# Reading the interface between a minibinder and an archaeal DUF309 protein

The target is a DUF309 domain-containing protein from Archaea, and the sequence used here may be just one domain of it. The binding site lies almost entirely on helices and mixes aromatic and aliphatic side chains with acidic and basic ones.

Target sequence: MPPSAQPLSADEEAALEEGCALFDEGKFWHAHESWEDLWNDLKRRSAASNEILLIQGLIQTAALLLHHQRKNRGGVEKQWAKLKPKLDGWTTAWGLDIATHFTVIQSYAEDAGEWTLRAEHHQLPRA

The starting design is a 93-residue minibinder: EDIFTVSINRTTKDEEAKKELQAIANKVKALGEQEKDKLEDVTQFVRLVQAEYGDDVYAVYRKHGFSEKEAAEATKMFMEDAFVFFMDNYMYQ

Computed backbone of the complex, before any changes:
């Protein structure tokens, strides 16, 4: 059975949506700032461990794409290895299509060294 | 190869600029190691780097022929490198 996430509070949802909008603009550092706020809120209220790992994995997809823009193969590979177990197995969560996002990020990880993909043209999939 | 070296080499071919920027990057790396157990998240680290070294990075680029706009963009890239550096080494294991 794929996991399911609990609904976010209004403030948590705002932090998620702000990060998603920034991610869609290719502003990966800024997306991480908003999503780190969500991560801290989830920790504060002792949310489920898989939800805390989920937001960590999302933050790490932003870092992976930044490394890809810099053509830093080592950084891409390091972030992929860490984020993979955090995102693998989800279908949807918090209105996001996590399974599709995971597949897209995998294609960027496989693109390391070839550098054919353009991270700034990527939109984070919604459910 | 570390992210700062990759980005520095991509922003400039000026060897003196590279040397000066790498020296700052080395201080940022040392700051990360020094502060890793005190900081709660990556945002705190990048704010610290911006406060301690942001003006220095900007000044190096301006000294070496970057316009105000170009130096601001290159400094932003340097801060983004600090973000992934700290995450790669100390966060979200």
């Amino acid at each position: 059975m794929p996991p399911s996430a609990q609904p976010l509070s209004a403030d948590e949802e705002a932090a998620l949506e702000e990060g998603c909008a920034l991610f869609d603009e290719g502003k990966f550092w800024h997306a991480h700032e908003s999503w780190e706020d969500l991560w801290n809120d989830l920790k504060r209220r002792s949310a489920a461990s898989n939800e805390i790992l989920l937001i960590q994995g999302l933050i790490q997809t932003a870092a992976l794409l930044l490394h890809h823009q810099r053509k830093n193969r080592g950084g891409v590979e390091k972030q992929w290895a860490k984020l993979k177990p955090k995102l693998d197995g989800w279908t949807t969560a918090w209105g996001l299509d996590i399974a599709t996002h995971f597949t897209v990020i995998q294609s960027y990880a496989e693109d390391a060294g070839e550098w054919t993909l353009r991270a700034e043209h990527h939109q984070l999939p919604r459910a | 190869e570390d992210i700062f070296t990759v980005s520095i080499n991509r922003t400039t071919k000026d060897e003196e600029a590279k040397k000066e920027l790498q020296a700052i990057a080395n201080k940022v790396k040392a700051l990360g190691e020094q502060e890793k157990d005190k900081l709660e998240d990556v945002t705190q680290f990048v704010r610290l780097v911006q406060a301690e070294y942001g003006d220095d990075v900007y000044a190096v680029y301006r000294k070496h022929g970057f316009s105000e706009k170009e130096a601001a963009e290159a400094t932003k890239m340097f801060m983004e490198d600090a973000f992934v550096f700290f995450m790669d080494n100390y966060m979200y294991q």

Every structure and every effect on binding described here comes from computer prediction, with nothing measured at the bench. Each candidate carries one or two swaps and is compared with the baseline, the best design up to that point.

## The binder's tail and fourth helix

What happens with Y92V? The binder's Y92 sits in the loop at the end of the chain. It packs against the target's W39, Q56, I59 and Q60, hydrogen-bonds to E36, and makes backbone hydrogen bonds with Q60 and K86.

The candidate scores far below the baseline. Valine only grazes the target's K86, and although the binder's M91 picks up W39, the other contacts of position 92 vanish. A short, branched side chain probably cannot span the surface that the ring covers, and it has no hydroxyl to offer.

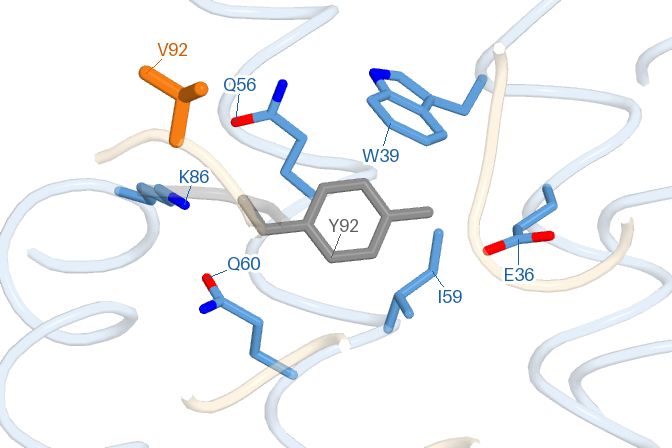
Y92V beside the target's E36, W39, Q56, I59, Q60 and K86, with the old side chain in gray, the new one in orange and target residues in blue. Dashes in these pictures mark polar contacts in a single prediction; the text counts only contacts that most of the models share.

How does F83E fare? On the binder's fourth helix, F83 rests against the target's W29, H32, A63 and L66.

This swap lands far below the baseline. Glutamate hydrogen-bonds to the target's H32, but it gives up W29, A63 and L66 and sits near the like charge of E33. The likely lesson is that one polar bond does not pay for putting a carboxylate on a largely hydrophobic patch.

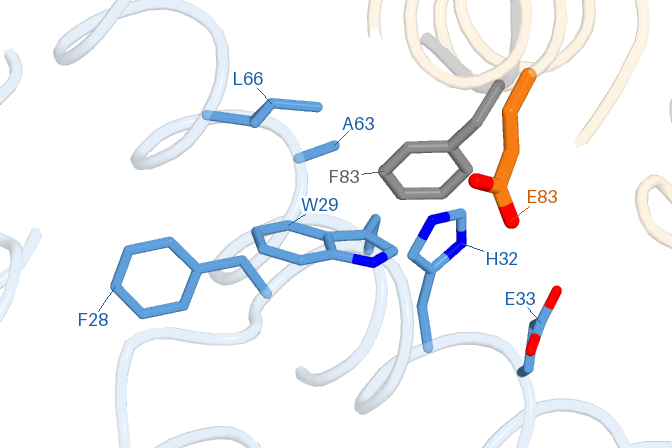
F83E among the target's W29, H32, E33, A63 and L66.

## The N-terminus and the start of the third helix

Does E1L make a difference? The binder's first residue lies in a loop and only brushes the target's N72.

It scores level with the baseline, which stays as it is. Leucine brushes N72 just as glutamate does, so this position seems too peripheral for its charge to matter much.

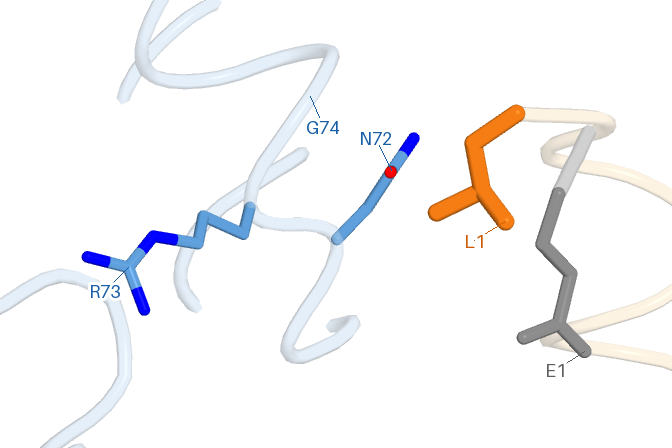
E1L near the target's N72, R73 and G74.

What if E1L comes together with V42Y? Besides the light touch of E1 on the target's N72, the contact in play is a backbone hydrogen bond from V42, on the binder's third helix, to the target's E36.

Now the candidate falls far below the baseline. Y42 hardly reaches E36, and the hydrogen bonds from the binder's D41 to the target's N40 and from its Y92 to E36 also go. Since E1L alone is neutral, the tyrosine is the probable cause, perhaps because its bulk keeps this stretch of backbone from settling against the target.

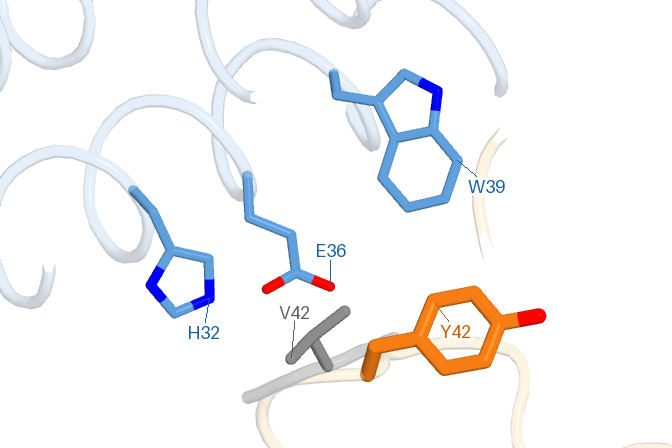
V42Y with the target's H32, E36 and W39.

## The basic side of the site

What does D81R do? The binder's D81, on the fourth helix, forms a salt bridge with the target's R70.

The result is far below the baseline. The new arginine still lies against R70, but now one positive charge faces another, and the binder's I3 and S7 lose their contacts with R70 too. Reversing the charge probably disturbs a whole group of residues gathered around this target arginine.

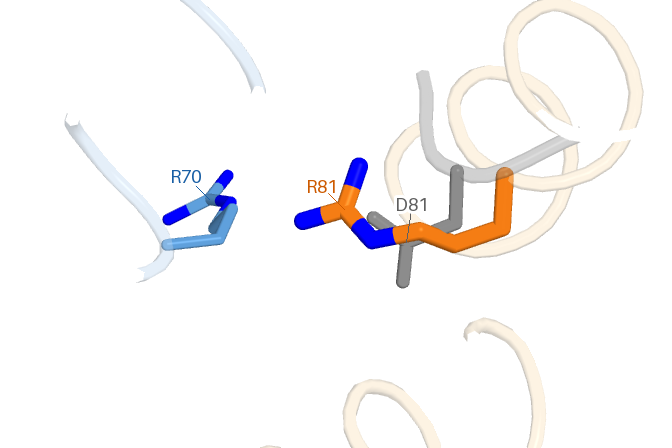
D81R and the target's R70.

Where does the pair R10K and D88E land? R10, on the binder's first helix, lies against the target's similarly charged K71. D88, on the fourth, hydrogen-bonds to the target's H67 and Q79, packs against K78 and makes a backbone hydrogen bond with K82.

Although both swaps preserve charge, the pair scores far below the baseline. K10 hydrogen-bonds to the backbone of the target's R70, while E88 keeps H67 and Q79 and forms a salt bridge with K78. That looks attractive, but the K82 bond goes, and the binder's V84 and M87 lose the target's A63 and I59, respectively. The longer acid may nudge the helix, though the two swaps cannot be separated here.

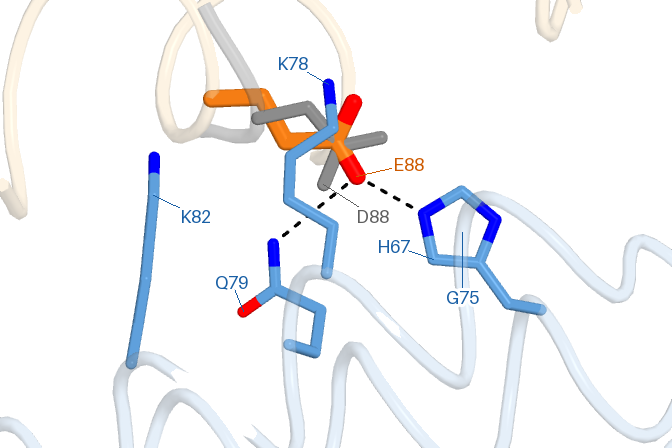
D88E among the target's H67, K78, Q79 and K82.

And how about D88W on its own? It replaces the same binder aspartate, with its ties to the target's H67, K78, Q79 and K82.

This candidate ends up far below the baseline. The prediction finds no reliable placement for the binder, so there are no new contacts to read. A large indole plausibly fits badly where a small acid meets polar and basic neighbors.

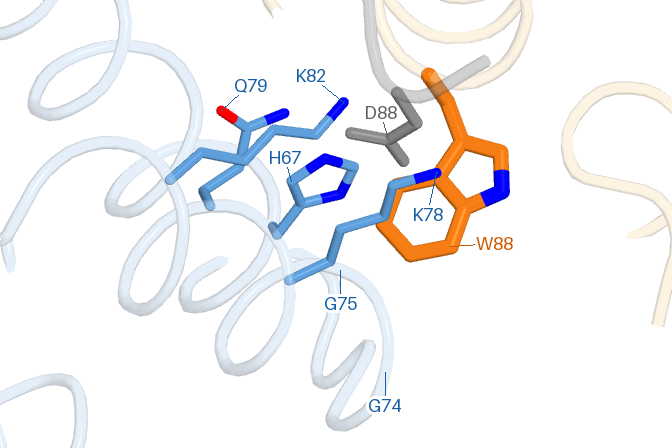
D88W with the target's H67, K78, Q79 and K82.

## Across the acidic edge and the aromatic patch

What comes of D41V with E80Q? The binder's loop residue D41 hydrogen-bonds to the target's N40 and lies against E36, a like charge. Its E80, on the fourth helix, packs against the target's W29 and L66 and forms a salt bridge with R70.

Together they score far below the baseline. V41 packs against E36 and W39 without a charge conflict, but cannot bond to N40. Q80 keeps W29, loses L66 and trades the salt bridge for a hydrogen bond, while the binder's S7 and M77 lose their hydrogen bonds to R70. These losses may outweigh any relief near E36, and either swap could be responsible.

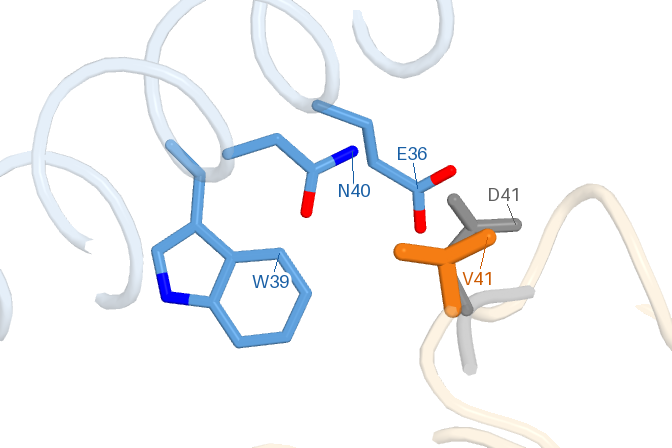
D41V beside the target's E36, W39 and N40.

How do F83H and D88E do together? In the baseline, the binder's F83 covers the target's W29, H32, A63 and L66, and its D88 engages H67, K78, Q79 and K82.

They put the candidate far below the baseline. H83 retains W29 and H32 but not A63 or L66, and E88 keeps the hydrogen bonds but loses K78. Histidine thus gives up the same aliphatic partners as glutamate does at position 83, which suggests a need for a nonpolar ring, although D88E may share the blame.

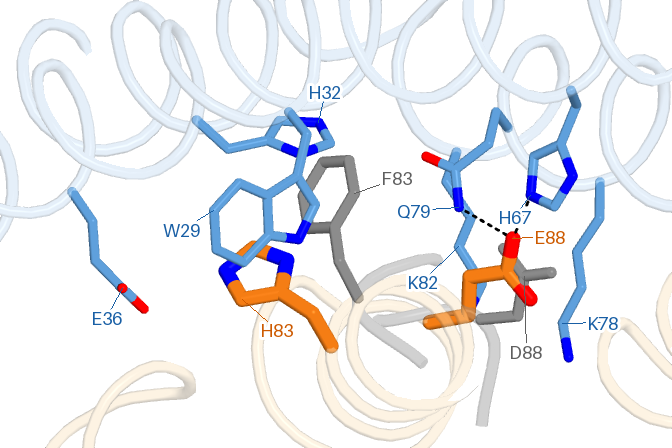
F83H and D88E with the target's W29, H32, H67, K78, Q79 and K82.

What about V42T? The binder's V42 contributes a backbone hydrogen bond to the target's E36.

This one scores above the baseline and takes its place. Threonine keeps the backbone bond, adds another hydrogen bond to E36 and packs against the target's H32. Elsewhere, the binder's K76 and M91 gain the target's W29 and W39, respectively, while its M87 loses A63. Threonine is about the size of valine, so it probably preserves the fit, and its hydroxyl may help beside an acid in this design.

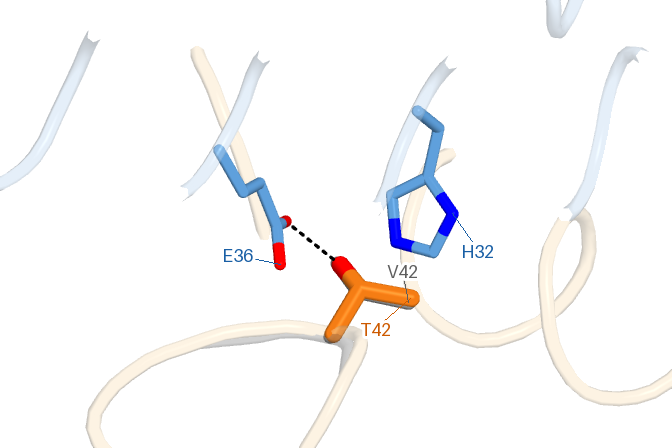
V42T next to the target's H32 and E36.

## Along the fourth helix and its neighboring loops

With T42 in place, what follows from N89M and Y92E? N89, on the binder's fourth helix, makes only glancing contact with the target's K78. Y92 engages the target's E36, W39, Q56, I59, Q60 and K86.

The candidate drops far below the baseline, and no dependable binding arrangement emerges. Y92E is the stronger suspect, since it removes the ring, as Y92V does, and would bring an acid near the target's E36. A contribution from N89M cannot be excluded.

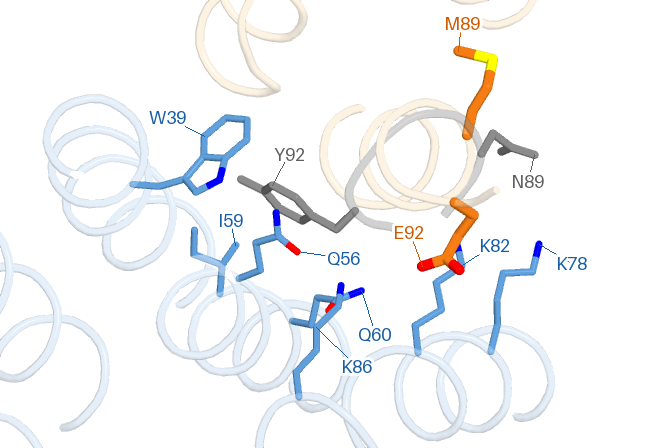
Y92E and N89M, laid onto the earlier design's pose, with the target's W39, Q56, I59, Q60, K78, K82 and K86.

What is the effect of A74L? This alanine on the binder's fourth helix has no consistent contact with the target.

The score is essentially unchanged, and the swap is not kept. Leucine finds no partner on the target either, though the binder's M87 regains A63. Extra hydrophobic bulk apparently does little when it is out of the target's reach.

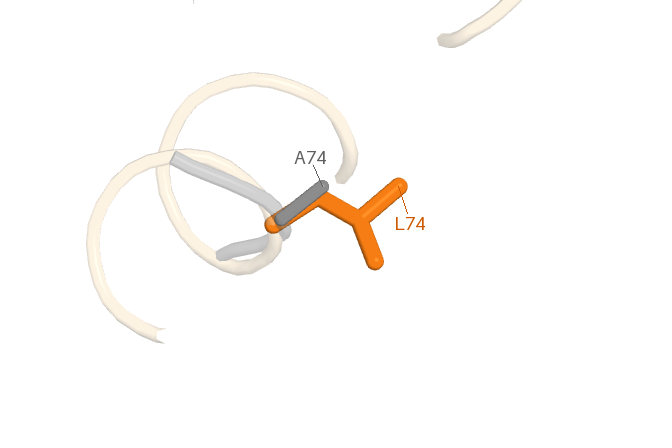
A74L, with no target residue close enough to be drawn.

How does D41N combine with D88E? The binder's D41 bonds to the target's N40 and sits against E36, while its D88 engages H67, K78, Q79 and K82.

The combination comes in far below the baseline. N41 still lies against E36 but loses the N40 bond. E88 keeps its hydrogen bonds but no longer packs against H67 or K78, and the binder's M87 slips off the target's I59 and Q60. All the D88E candidates so far lose heavily, hinting that side-chain length matters here, but each also carries another swap.

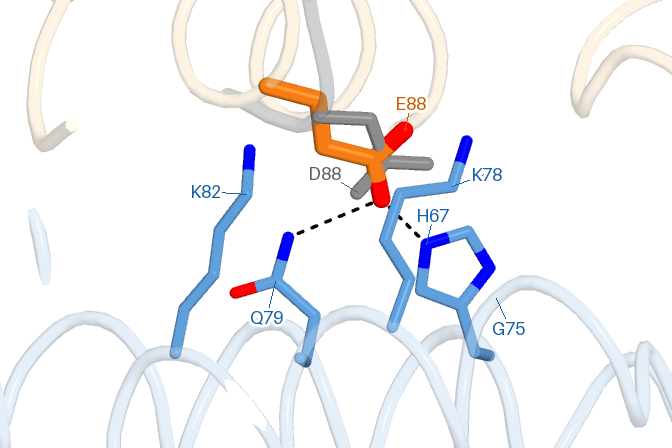
D88E and the target's H67, K78, Q79 and K82.

What do M77G and D88K bring? Both are on the binder's fourth helix, where M77 packs against the target's R70 and D88 meets H67, K78, Q79 and K82.

Their score is far below the baseline's, and the binder's position on the target becomes uncertain. Glycine removes a packing side chain and tends to destabilize helices, while lysine would put a positive charge near the target's K78 and K82. Either could account for the result.

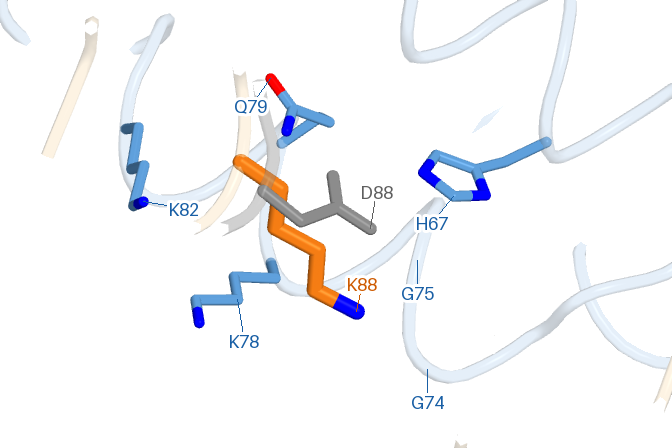
D88K with the target's H67, K78, Q79 and K82.

## The first helix and the rim of the site

Where do V6I and R10N leave the design? On the binder's first helix, V6 just grazes the target's R70, and R10 sits near the like charge of K71.

The candidate scores above the baseline, and both swaps carry forward. I6 packs against the target's N72, N10 lightly touches R70, and the binder's M87 regains A63. Slightly longer reach and less positive charge facing a basic patch are both plausible benefits, but neither is tested alone.

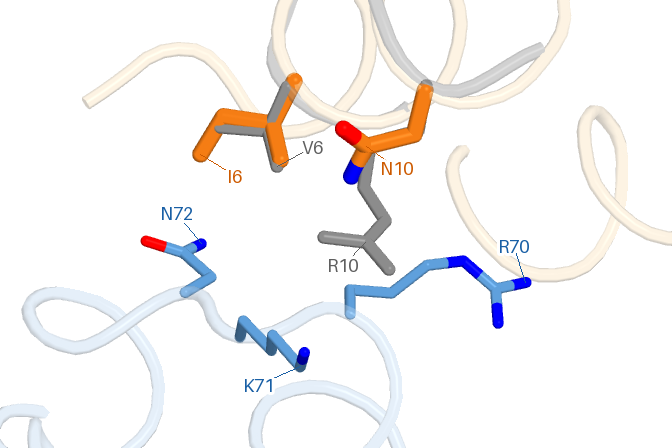
V6I and R10N near the target's R70, K71 and N72.

What happens with E1M and K76Y? The binder's E1 only skims the target's N72, and K76, on the fourth helix, lies against the target's W29.

This pair rises above the baseline and replaces it. M1 has no lasting contact with the target, whereas Y76 packs against W29 and H30 and hydrogen-bonds to H30. A ring with a hydroxyl suits a tryptophan and a histidine, so K76Y is the likelier contributor, though the comparison does not isolate it.

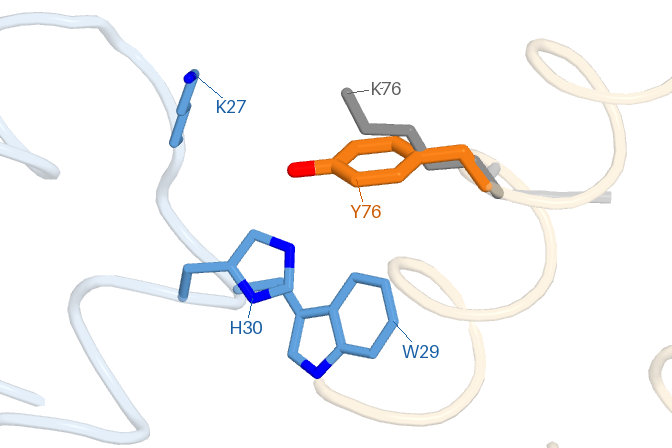
K76Y beside the target's K27, W29 and H30.

## Around the target's E36 and R70

What does T42V do in this setting? The binder's T42 now packs against the target's H32 and makes a backbone hydrogen bond to E36, without the additional bond seen earlier.

Valine scores about even with the baseline, so threonine stays. V42 keeps both contacts and also packs against E36. The earlier advantage of threonine therefore seems to depend on the rest of the design, with small size the more consistent requirement.

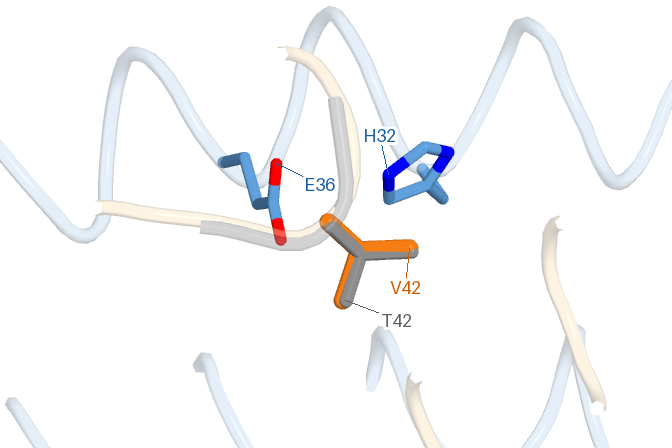
T42V with the target's H32 and E36.

How do I3L and E80R fare? I3, on the binder's first helix, packs against the target's H67, R70 and N72. E80 packs against the target's W29 and L66 and forms a salt bridge with R70.

They score far below the baseline. L3 keeps only R70, while R80 keeps W29, loses L66 and faces R70 with a like charge. The binder's F83 and V84 also lose the target's A63. Repulsion is a likely factor, as with D81R, but the altered shape at position 3 may matter too.

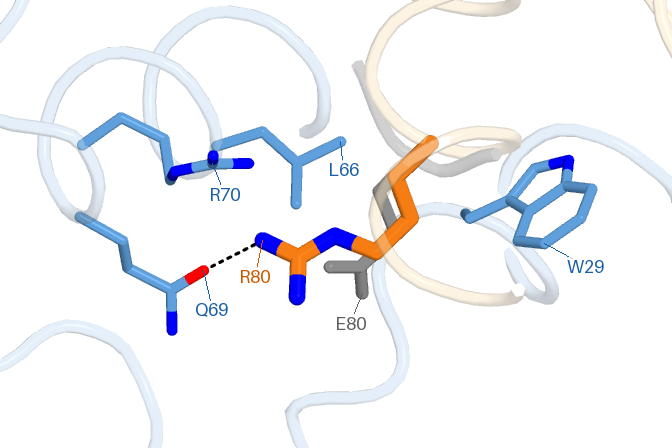
E80R among the target's W29, L66, Q69 and R70.

## The resulting design and what the target asks for

The best design carries E1M, V6I, R10N, V42T and K76Y. It scores far above the starting design, and its interface is predicted with confidence.

Its sequence is: MDIFTISINNTTKDEEAKKELQAIANKVKALGEQEKDKLEDTTQFVRLVQAEYGDDVYAVYRKHGFSEKEAAEATYMFMEDAFVFFMDNYMYQ

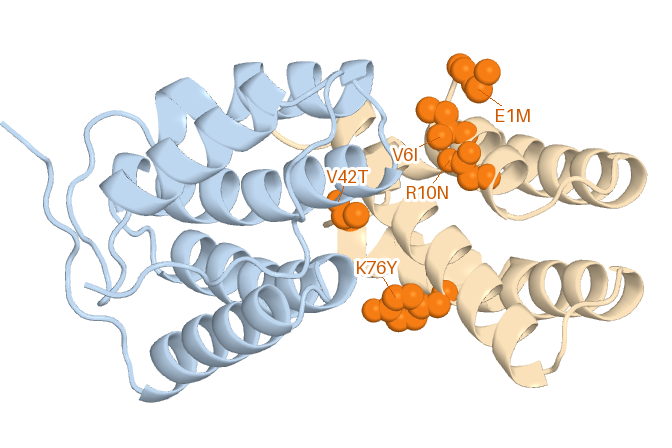
The whole final complex, with the target in pale blue, the binder in pale orange and the side chains that differ from the start as orange spheres.

The predictions favor a binder whose fourth helix and tail carry most of the interface. They favor a nonpolar ring at binder position 83, against the target's W29, H32, A63 and L66, and tyrosine at 92, against W39, Q56, I59 and Q60. The binder's V84 and M87 supply hydrophobic packing between these rings, and tyrosine at 76 appears to extend the contact to the target's H30.

On the basic side, the predictions favor acids at binder positions 80 and 81 facing the target's R70, and aspartate at 88 among H67, K78, Q79 and K82. Isoleucines at binder positions 3 and 6 and a neutral residue at 10 accompany the best result, though they are never varied singly. Near the target's E36, position 42 does best with a small side chain such as threonine or valine, and neither candidate that replaces the binder's D41 improves on it. Positions 1 and 74 seem to matter little.

For predicted binding, the things to avoid are positive charge facing the target's R70 or its lysines, bulky rings at binder positions 42 and 88, a polar side chain at 83, and loss of the ring at 92.